A tryptophan on a strand of the target, a cupin domain-containing protein, was the landmark of this site, which also took in a second tryptophan on a loop and several acidic side chains. The binder was an antibody Fv. All structures and binding effects described here came from computation, not from experiment.

Target sequence: MPFIDYNSRTKFKIWDGIYGSVAHSDKATYCHFTIEDGTILPEHSHVHEQWCHVIEGELEFDIAGEKSVLRPGMSAFIPSWAPHSARALTACKVIDCFTPAREDFIELERKAAAEE

Starting Fv: VH: QVQLKQSGPGLVQPSQSLSITCTVSGFSLSDHEMHWVRQSPGKGLEWLGVIYPKGFTRYNTPFTSRLSINKDNSKSQVFFKMNSLQSNDTAIYYCARVNGGLFPYIDYWGQGTLVTVSA VL: DILLTQSPVILSVSPGERVSFSCRASQSVGTYLHWYQQRTNGSPRLLIKYATELDDGIPSRFSGSGSGTDFTLSINSVESEDIADYYCQQIINRPWTFGAGTKLELK

Predicted structure:
């Protein structure tokens, strides 16, 4: 089905304070995440290119040593293997896109669905 | 087969520099983080820093002014350099591969390089 | 920095006994804590990931429990090859920190 309602999909946690739903294709994973105020996502890296689009709130990123506070209408682009961390200055809502698909998120979703 | 093989000196005079080469095999440095940890009688196991696949580095704050980590992906080598050694820098220094992402762990350690700084 | 306090400093036991190692964090680390074994003259070896998950190839006599600030590593029947130092490590915050270790020895 080409039409996706994220609100009807299984919700799962990727980190303490970061929750949401995903949808995937063969090539990409799209995520709708809610981030609790004050959440810190520690510095990490992965093969996936990532776009993070801020829909609500203020989200501070550090991407390979460059820091910026993102607000609604702003995005971060994280190149493949670029280290990054984030800190929520308020409660946030974001849409993330990863290429290639995040198979680890597919597994987390499956585990969360099994626990329901 | 993953292997991390370390070189380097055994005895260092105060104020001198330490250089250690970690040569890896069985994986590519272009898709793994390489960390350094030392083990000393005074402070035990202590995280020193990381070099990411694309060469960005992050150091533990006390070492920022005197630690440099570099690598050559094509030679499968990671280079650790620390300046201005003092007696309390006497330790075994390890290179370490981290299985990364949000939930990292050290999955392979080098054999360690014992560095003794004369008093 | 998050302080990890391990106790006791030394455990002296006979083969076949059950032992437990304690690690206490100065603030919550959730389940983001690992355990390592280091035999004499060896490098550390990963035993337990994420507080409770045995690494591949680790004997089932090892187990881990806890979350938040209090963590336990257990060996349900000590063997002579288990003589080593044991360290906990947190990975929730940088810098990553380790406990000072607990030495397991035979009586």
């Amino acid at each position: 089905m080409p039409f996706i309602d994220y609100n009807s999909r299984t919700k799962f946690k990727i980190w303490d304070g970061i929750y949401g739903s995903v949808a995937h294709s063969d090539k990409a994973t799209y995520c709708h995440f809610t981030i609790e105020d004050g959440t810190i996502l520690p510095e990490h890296s992965h093969v996936h290119e990532q776009w993070c689009h801020v829909i609500e709130g203020e989200l501070e990123f550090d991407i390979a040593g460059e820091k910026s506070v993102l607000r609604p209408g702003m995005s971060a682009f994280i190149p493949s293997w670029a280290p990054h961390s984030a800190r929520a200055l308020t409660a946030c809502k974001v849409i993330d896109c990863f290429t290639p698909a995040r198979e680890d998120f597919i597994e987390l979703e499956r585990k969360a669905a099994a626990e329901e | 087969q993953v292997q991390l093989k370390q070189s380097g000196p055994g005895l260092v005079q105060p104020s001198q520099s330490l250089s250690i080469t970690c040569t890896v095999s069985g994986f590519s440095l272009s898709d793994h983080e390489m960390h350094w940890v030392r083990q000393s009688p005074g402070k035990g196991l202590e995280w020193l820093g990381v070099i990411y696949p694309k060469g960005f580095t992050r150091y533990n704050t006390p070492f920022t002014s005197r630690l440099s980590i570099n690598k050559d992906n094509s030679k499968s080598q990671v280079f650790f350099k620390m300046n201005s050694l003092q007696s309390n820098d006497t330790a075994i220094y390890y290179c370490a591969r981290v299985n990364g992402g949000l939930f990292p762990y050290i999955d392979y350690w080098g054999q360690g390089t014992l560095v003794t700084v004369s008093a | 920095d998050i302080l990890l306090t391990q106790s006791p400093v030394i455990l002296s036991v006979s083969p076949g006994e059950r032992v437990s190692f304690s690690c206490r964090a100065s603030q919550s680390v959730g389940t983001y804590l690992h355990w390592y074994q280091q035999r004499t003259n060896g490098s550390p070896r990963l035993l337990i990931k994420y507080a409770t998950e045995l690494d591949d190839g680790i004997p089932s006599r090892f187990s881990g429990s806890g979350s938040g600030t209090d963590f336990t590593l257990s060996i349900n029947s000590v063997e002579s090859e288990d003589i080593a130092d044991y360290y906990c490590q947190q990975i929730i915050n940088r810098p990553w920190t380790f406990g000072a270790g607990t030495k397991l020895e035979l009586k």

H: and L: mark the binder's heavy and light chains, and target residues have no prefix. Numbering runs sequentially along each chain rather than by an antibody scheme.

At the start, CDR-H3 and the light chain surrounded Trp15, CDR-H2 lay against Trp81 and Pro83, and H:Arg58 and L:Arg94 paired with Glu43.

Round 1 put arginine in place of H:Asp31, which grazed Trp81, and tyrosine in place of H:Phe56, which rested on Ala64, Gly65 and Pro83. The modelled interface was essentially unchanged, so neither was kept. The arginine settled against Trp81 and the tyrosine held Ala64 and Pro83, apparently doing much the same job as phenylalanine.

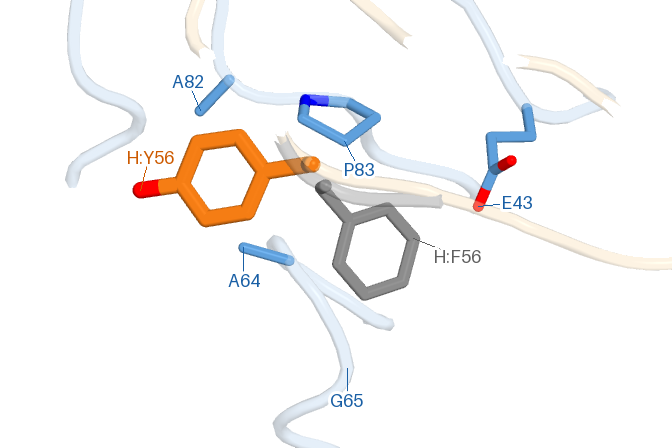
Tyrosine (orange) in place of H:Phe56 (gray), with target residues including Ala64, Gly65 and Pro83 in blue. The close-ups each come from a single predicted structure, whose polar contacts are dashed; the text counts only contacts that most of the models share.

Round 2 tried tryptophan in place of both H:Pro53, which lay against Trp81, and H:Gly101, which skimmed His44 and Ser45. The result was a far poorer predicted binder. It could not be placed reliably on the target, perhaps because an indole needed more room than one or both positions offered.

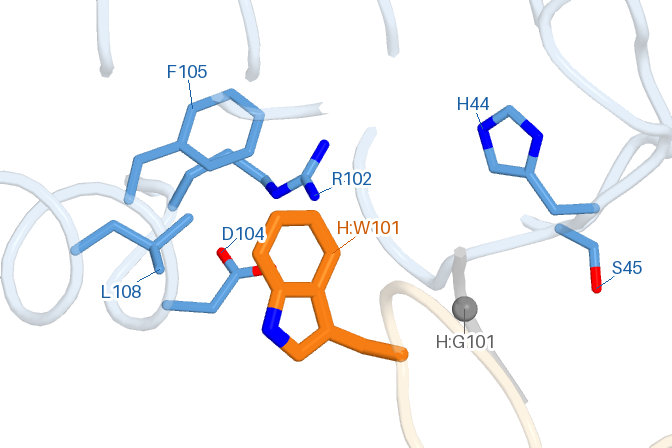
Tryptophan in place of H:Gly101, overlaid on the earlier pose near His44, Ser45 and Phe105.

In round 3, tyrosine went in place of H:Glu33, a hydrogen-bond partner of Ser45, and histidine in place of H:Arg58, which formed salt bridges with Glu43 and Asp62. The modelled interface deteriorated sharply, and no dependable binding mode emerged. Short, mostly neutral histidine probably could not span those carboxylates, though the tyrosine may also have hurt.

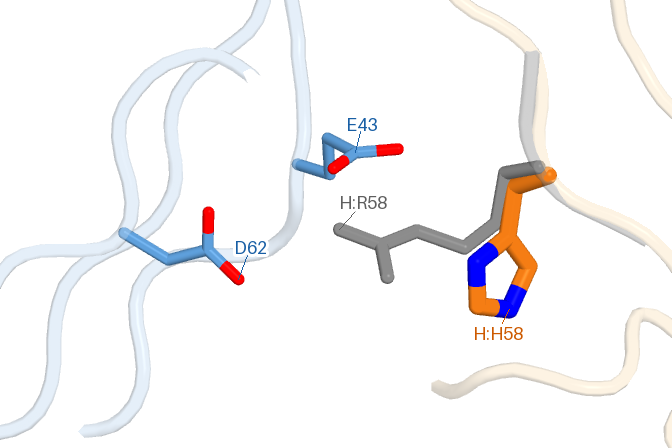
Histidine in place of H:Arg58, overlaid on the earlier pose beside Glu43 and Asp62.

Round 4 placed isoleucine in place of H:Pro53 and tyrosine in place of H:Lys54, both neighbours of Trp81, the lysine also bonding to the Ser80 backbone. It added aspartate in place of H:Phe56, on the Ala64 and Pro83 patch, and tryptophan in place of L:Ile92, on Trp15. Predicted binding was far poorer, with the pose too uncertain to interpret. A carboxylate on a nonpolar patch was one plausible cost.

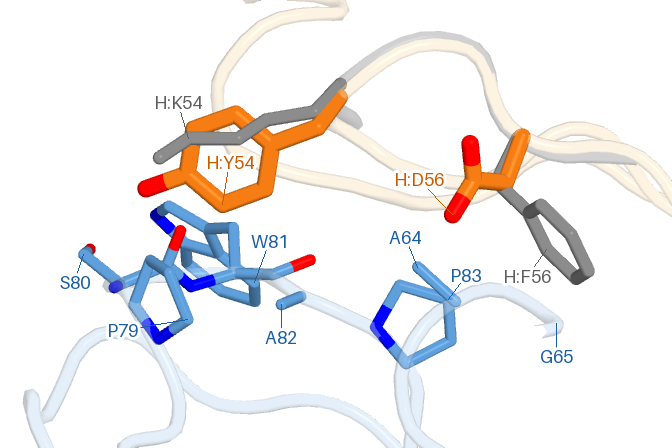
Tyrosine in place of H:Lys54 and aspartate in place of H:Phe56, overlaid on the earlier pose near Ala64, Ser80, Trp81 and Pro83.

Round 5 put tyrosine in place of H:Asp31, at the edge of Trp81, and serine in place of H:Gly100, which had no lasting contact. The modelled interface improved, and this became the running best. Both new side chains leaned on Trp81, so fuller coverage of the indole was the likely benefit. Elsewhere, L:Thr31 gained a hydrogen bond to Asp16, while H:Lys54 lost its bond to Ser80.

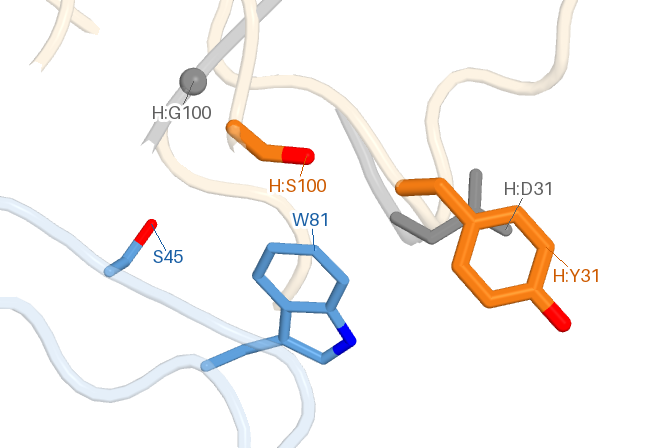
Serine in place of H:Gly100 and tyrosine in place of H:Asp31, with Ser45 and Trp81.

Round 6 tested alanine in place of L:Gly30, which brushed Asp16, and lysine in place of L:Arg94, which lay along Glu43 in a salt bridge. Predicted binding held about level, and the running best stayed. Lysine preserved the bridge and alanine reached Asp16, but H:Ser100 slipped off Trp81, so small gains and losses may have cancelled.

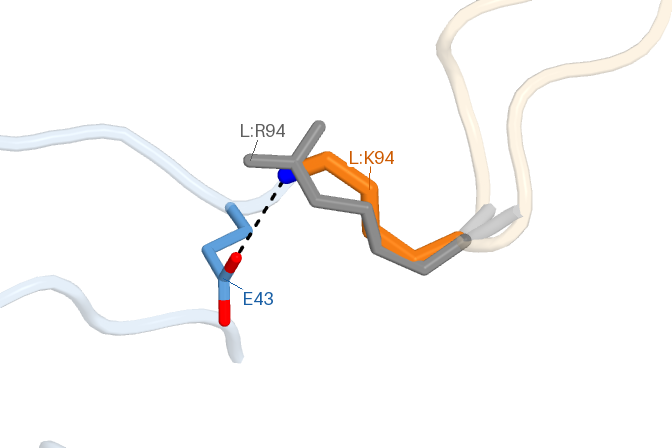
Lysine in place of L:Arg94, next to Glu43.

Round 7 combined asparagine in place of H:Glu33 (bonded to Ser45), lysine in place of H:Phe56 (on Ala64 and Pro83), leucine in place of L:Thr31 (bonded to Asp16) and valine in place of L:Tyr32 (on Asp16 and Pro42). This was a much poorer predicted binder, with no trustworthy pose. Disturbing hydrogen bonds and aromatic packing on both chains was probably too much.

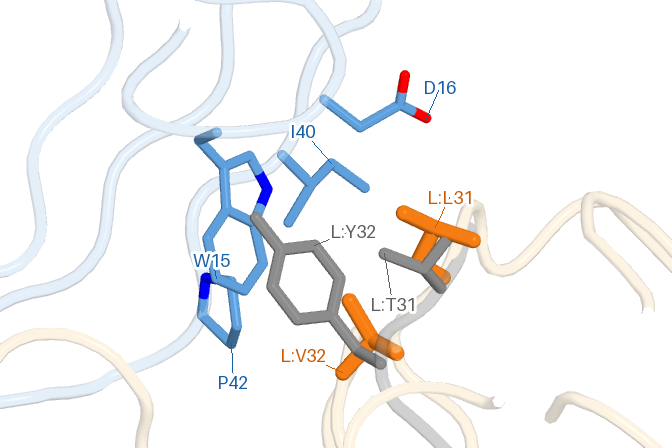
Valine in place of L:Tyr32 and leucine in place of L:Thr31, with Trp15, Asp16, Ile40 and Pro42.

Round 8 paired tyrosine in place of H:Phe103, which touched Trp15, Leu41 and Pro42, with valine in place of L:Tyr32, on Asp16 and Pro42. The modelled interface deteriorated. Both new residues met Trp15, and the tyrosine bonded to the Ile14 backbone, but the hydrogen bonds from L:Thr31 to Asp16 and H:Glu33 to Ser45 disappeared. Losing the hold around Asp16 and Pro42 may have outweighed the gain.

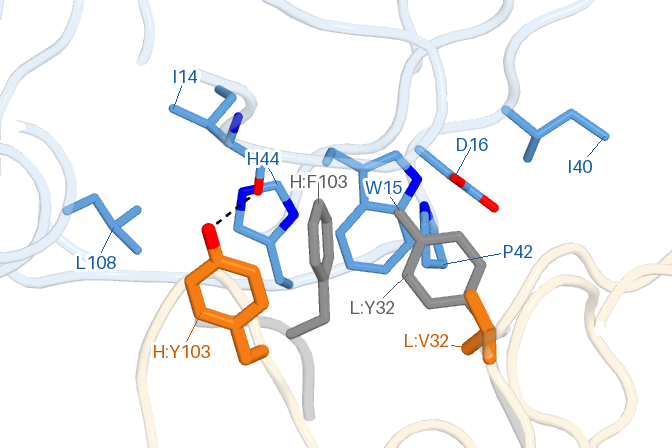
Tyrosine in place of H:Phe103 and valine in place of L:Tyr32, near Ile14, Trp15, Asp16 and Pro42.

Round 9 brought arginine in place of H:Leu102, which sat against Asp104, and leucine in place of L:Asn93, which scarcely reached Ile40. The variant was a better predicted binder and took over as the running best. H:Arg102 bonded to the Ile14 backbone and, through its own backbone, to Trp15, while lying along Trp15, Phe105 and Leu108. L:Leu93 covered Ile40. Arginine's long stem and polar tip plausibly suited that mixed surface, as leucine suited nonpolar Ile40.

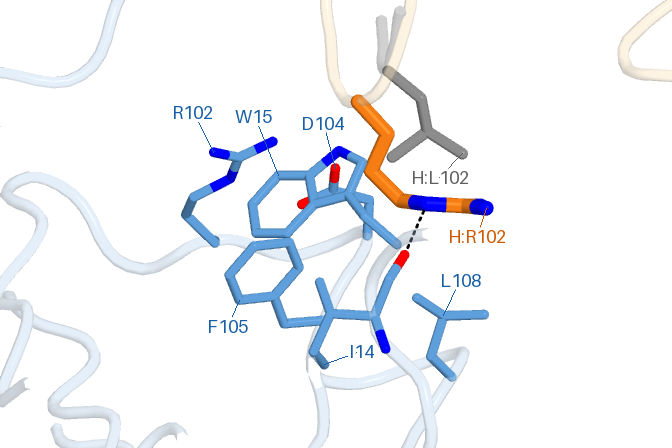
Arginine in place of H:Leu102, with Ile14, Trp15, Asp104, Phe105 and Leu108.

Round 10 put serine in place of H:Tyr31 and glycine in place of H:Lys54, both on Trp81, serine in place of H:Glu33, bonded to Ser45, and leucine in place of H:Arg102, which stretched from Ile14 and Trp15 to Leu108. The modelled interface deteriorated badly. Positions H:31 and H:54 now only grazed Trp81, H:Ser33 made no stable contact, and the leucine retained only Trp15. The shorter side chains apparently lacked the reach.

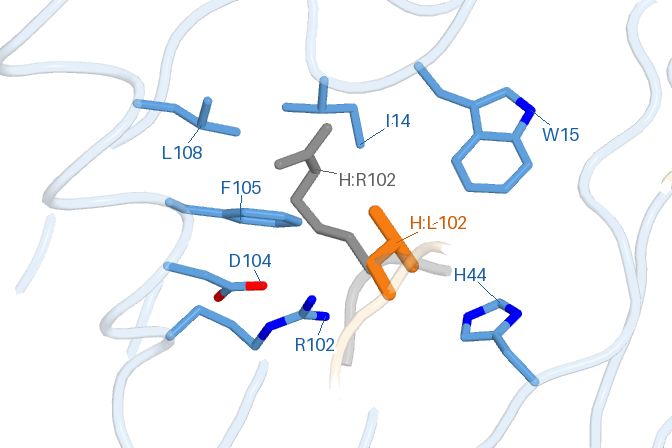
Leucine in place of H:Arg102, near Ile14, Trp15, Phe105 and Leu108.

Round 11 introduced tyrosine in place of H:Phe56 (on Ala64, Gly65 and Pro83), isoleucine in place of H:Pro104 (skimming Glu43 and His44), glutamine in place of L:Asp55 (no regular contact) and tyrosine in place of L:Arg94 (salt-bridged to Glu43). The modelled interface improved, and all were carried forward. H:Ile104 nestled against Trp15, Pro42 and His44, L:Tyr94 lay on Glu43, H:Tyr56 held Ala64 and Pro83, and L:Gln55 stayed uninvolved. H:Arg102 gained a salt bridge to Asp104 and L:Tyr32 reached Trp15, while H:Glu33 lost its Ser45 bond. The isoleucine's added packing was a likely contributor, though it was never tested alone.

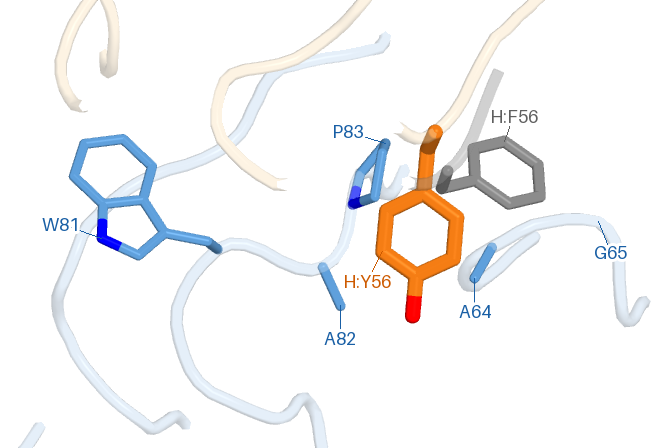
Tyrosine in place of H:Phe56, with Ala64, Gly65, Trp81 and Pro83.

Round 12 tried arginine in place of both H:Tyr56, on Ala64 and Pro83, and H:Gly101, whose backbone now bonded to that of Ser45. A far poorer predicted binder resulted. H:Arg56 kept the packing and bonded to the Ala64 backbone, but H:Arg101 only brushed His44, Ser45 and His46. The Ser45 backbone bond and the bridge to Asp104 were gone, suggesting that glycine had let the loop approach closely.

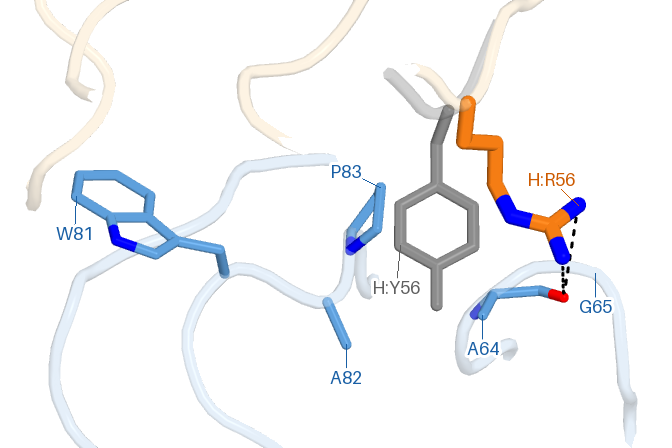
Arginine in place of H:Tyr56, beside Ala64, Gly65 and Pro83.

Round 13 put arginine in place of H:Tyr52, which bonded to Glu43 and touched Ser45 and Pro83, and histidine in place of H:Arg58, the partner of Glu43 and Asp62. With them came tyrosine in place of H:Gly101, bonded to Ser45, and arginine in place of L:Tyr32, on Trp15, Asp16 and Pro42. The modelled interface deteriorated severely, leaving no credible pose. Disruption around Glu43 and Ser45 was a reasonable suspect.

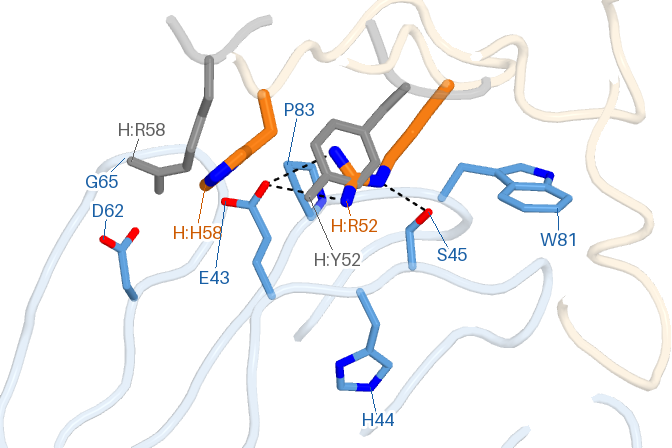
Arginine in place of H:Tyr52 and histidine in place of H:Arg58, with Glu43, Ser45, Asp62 and Pro83.

In round 14, lysine went in place of L:Tyr32, which covered Trp15, Asp16 and Pro42 and bonded to the Asp16 backbone, and valine in place of L:Leu93, on Ile40. Predicted binding was poorer. Valine still met Ile40, but lysine kept only Pro42, and some heavy-chain contacts with Ser45 and Trp81 were lost. A flexible chain seemed a poor substitute for the flat ring.

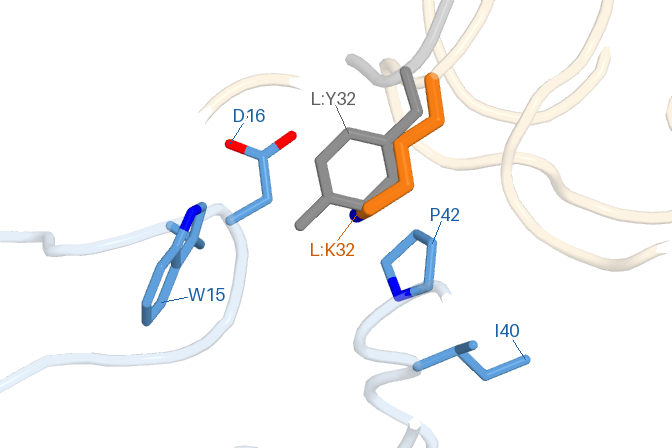
Lysine in place of L:Tyr32, with Trp15, Asp16, Ile40 and Pro42.

Round 15 used phenylalanine in place of both H:Tyr31, on Trp81, and L:Tyr32, bonded to the Asp16 backbone. The modelled interface deteriorated. H:Phe31 still rested on Trp81, whereas L:Phe32 kept Trp15 and Pro42 but lost Asp16. That pointed to the light-chain hydroxyl as the more important one.

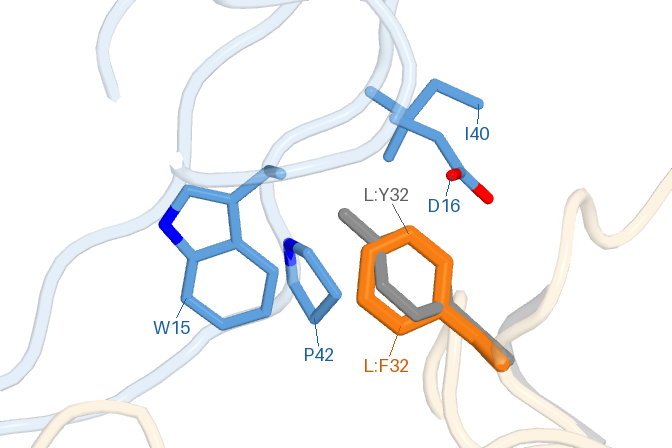
Phenylalanine in place of L:Tyr32, near Trp15, Asp16 and Pro42.

Round 16 combined phenylalanine in place of H:Tyr52 (bonded to Glu43), aspartate in place of H:Tyr56 (on Ala64 and Pro83), asparagine in place of L:Gly30 (grazing Asp16) and phenylalanine in place of L:Leu93 (on Ile40). It gave a much poorer predicted binder. The asparagine stayed peripheral and L:Phe93 kept Ile40, but H:Phe52 could not bond to Glu43, H:Asp56 left Ala64, and H:Arg58 lost Asp62. The damage probably lay mainly in CDR-H2.

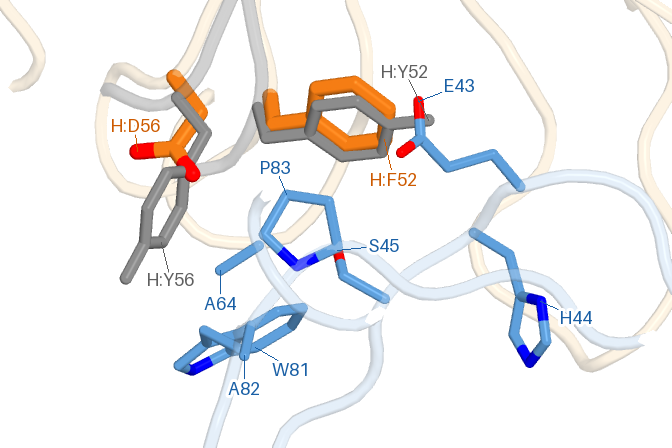
Phenylalanine in place of H:Tyr52 and aspartate in place of H:Tyr56, with Glu43, His44, Ala64 and Pro83.

Round 17 put isoleucine in place of H:Tyr56, on Ala64 and Pro83, and leucine in place of H:Arg102, which touched Trp15 and Leu108 and paired with Asp104, close to the target's own Arg102. The modelled interface deteriorated. Isoleucine reached only Pro83, leucine lay against Ile14, Trp15, Asp104 and Leu108, and the Ser45 backbone bond was lost. Removing the clash of like charges apparently did not repay these losses and that of the salt bridge.

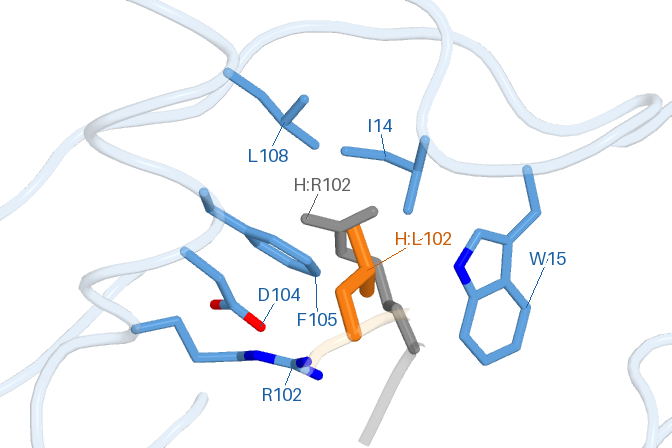
Leucine in place of H:Arg102, with the target's Trp15, Arg102, Asp104 and Leu108.

The overall best was the round 11 design, a far better predicted binder than the start. It carried H:Tyr31, H:Tyr56, H:Ser100, H:Arg102, H:Ile104, L:Gln55, L:Leu93 and L:Tyr94.

Final Fv: VH: QVQLKQSGPGLVQPSQSLSITCTVSGFSLSYHEMHWVRQSPGKGLEWLGVIYPKGYTRYNTPFTSRLSINKDNSKSQVFFKMNSLQSNDTAIYYCARVNSGRFIYIDYWGQGTLVTVSA VL: DILLTQSPVILSVSPGERVSFSCRASQSVGTYLHWYQQRTNGSPRLLIKYATELQDGIPSRFSGSGSGTDFTLSINSVESEDIADYYCQQIILYPWTFGAGTKLELK

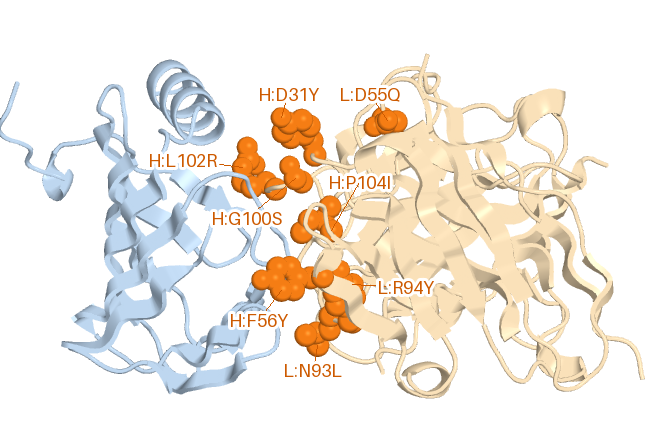
The final complex, with the target pale blue, the binder pale orange and side chains that differ from the start as orange spheres.

Substitutions always came in groups, so the preferences at each position are inferences. The predictions favored covering both tryptophans: Trp81 with an aromatic at H:31 and serine at H:100, and Trp15 with isoleucine at H:104, arginine at H:102 and tyrosine at L:32. That arginine also reached Asp104, and that tyrosine joined L:Thr31 in bonding to Asp16. Around Glu43 and Asp62 they favored keeping H:Tyr52 and H:Arg58, while the charge at L:94 was dispensable. An aromatic at H:56 suited Ala64 and Pro83, and leucine at L:93 suited Ile40.

The predictions disfavored designs with bulk in place of H:Gly101 or H:Pro53, a charge at H:56, or anything but tyrosine at H:52 and L:32. Designs replacing H:Glu33 also fared badly, although its Ser45 bond was absent from the final interface.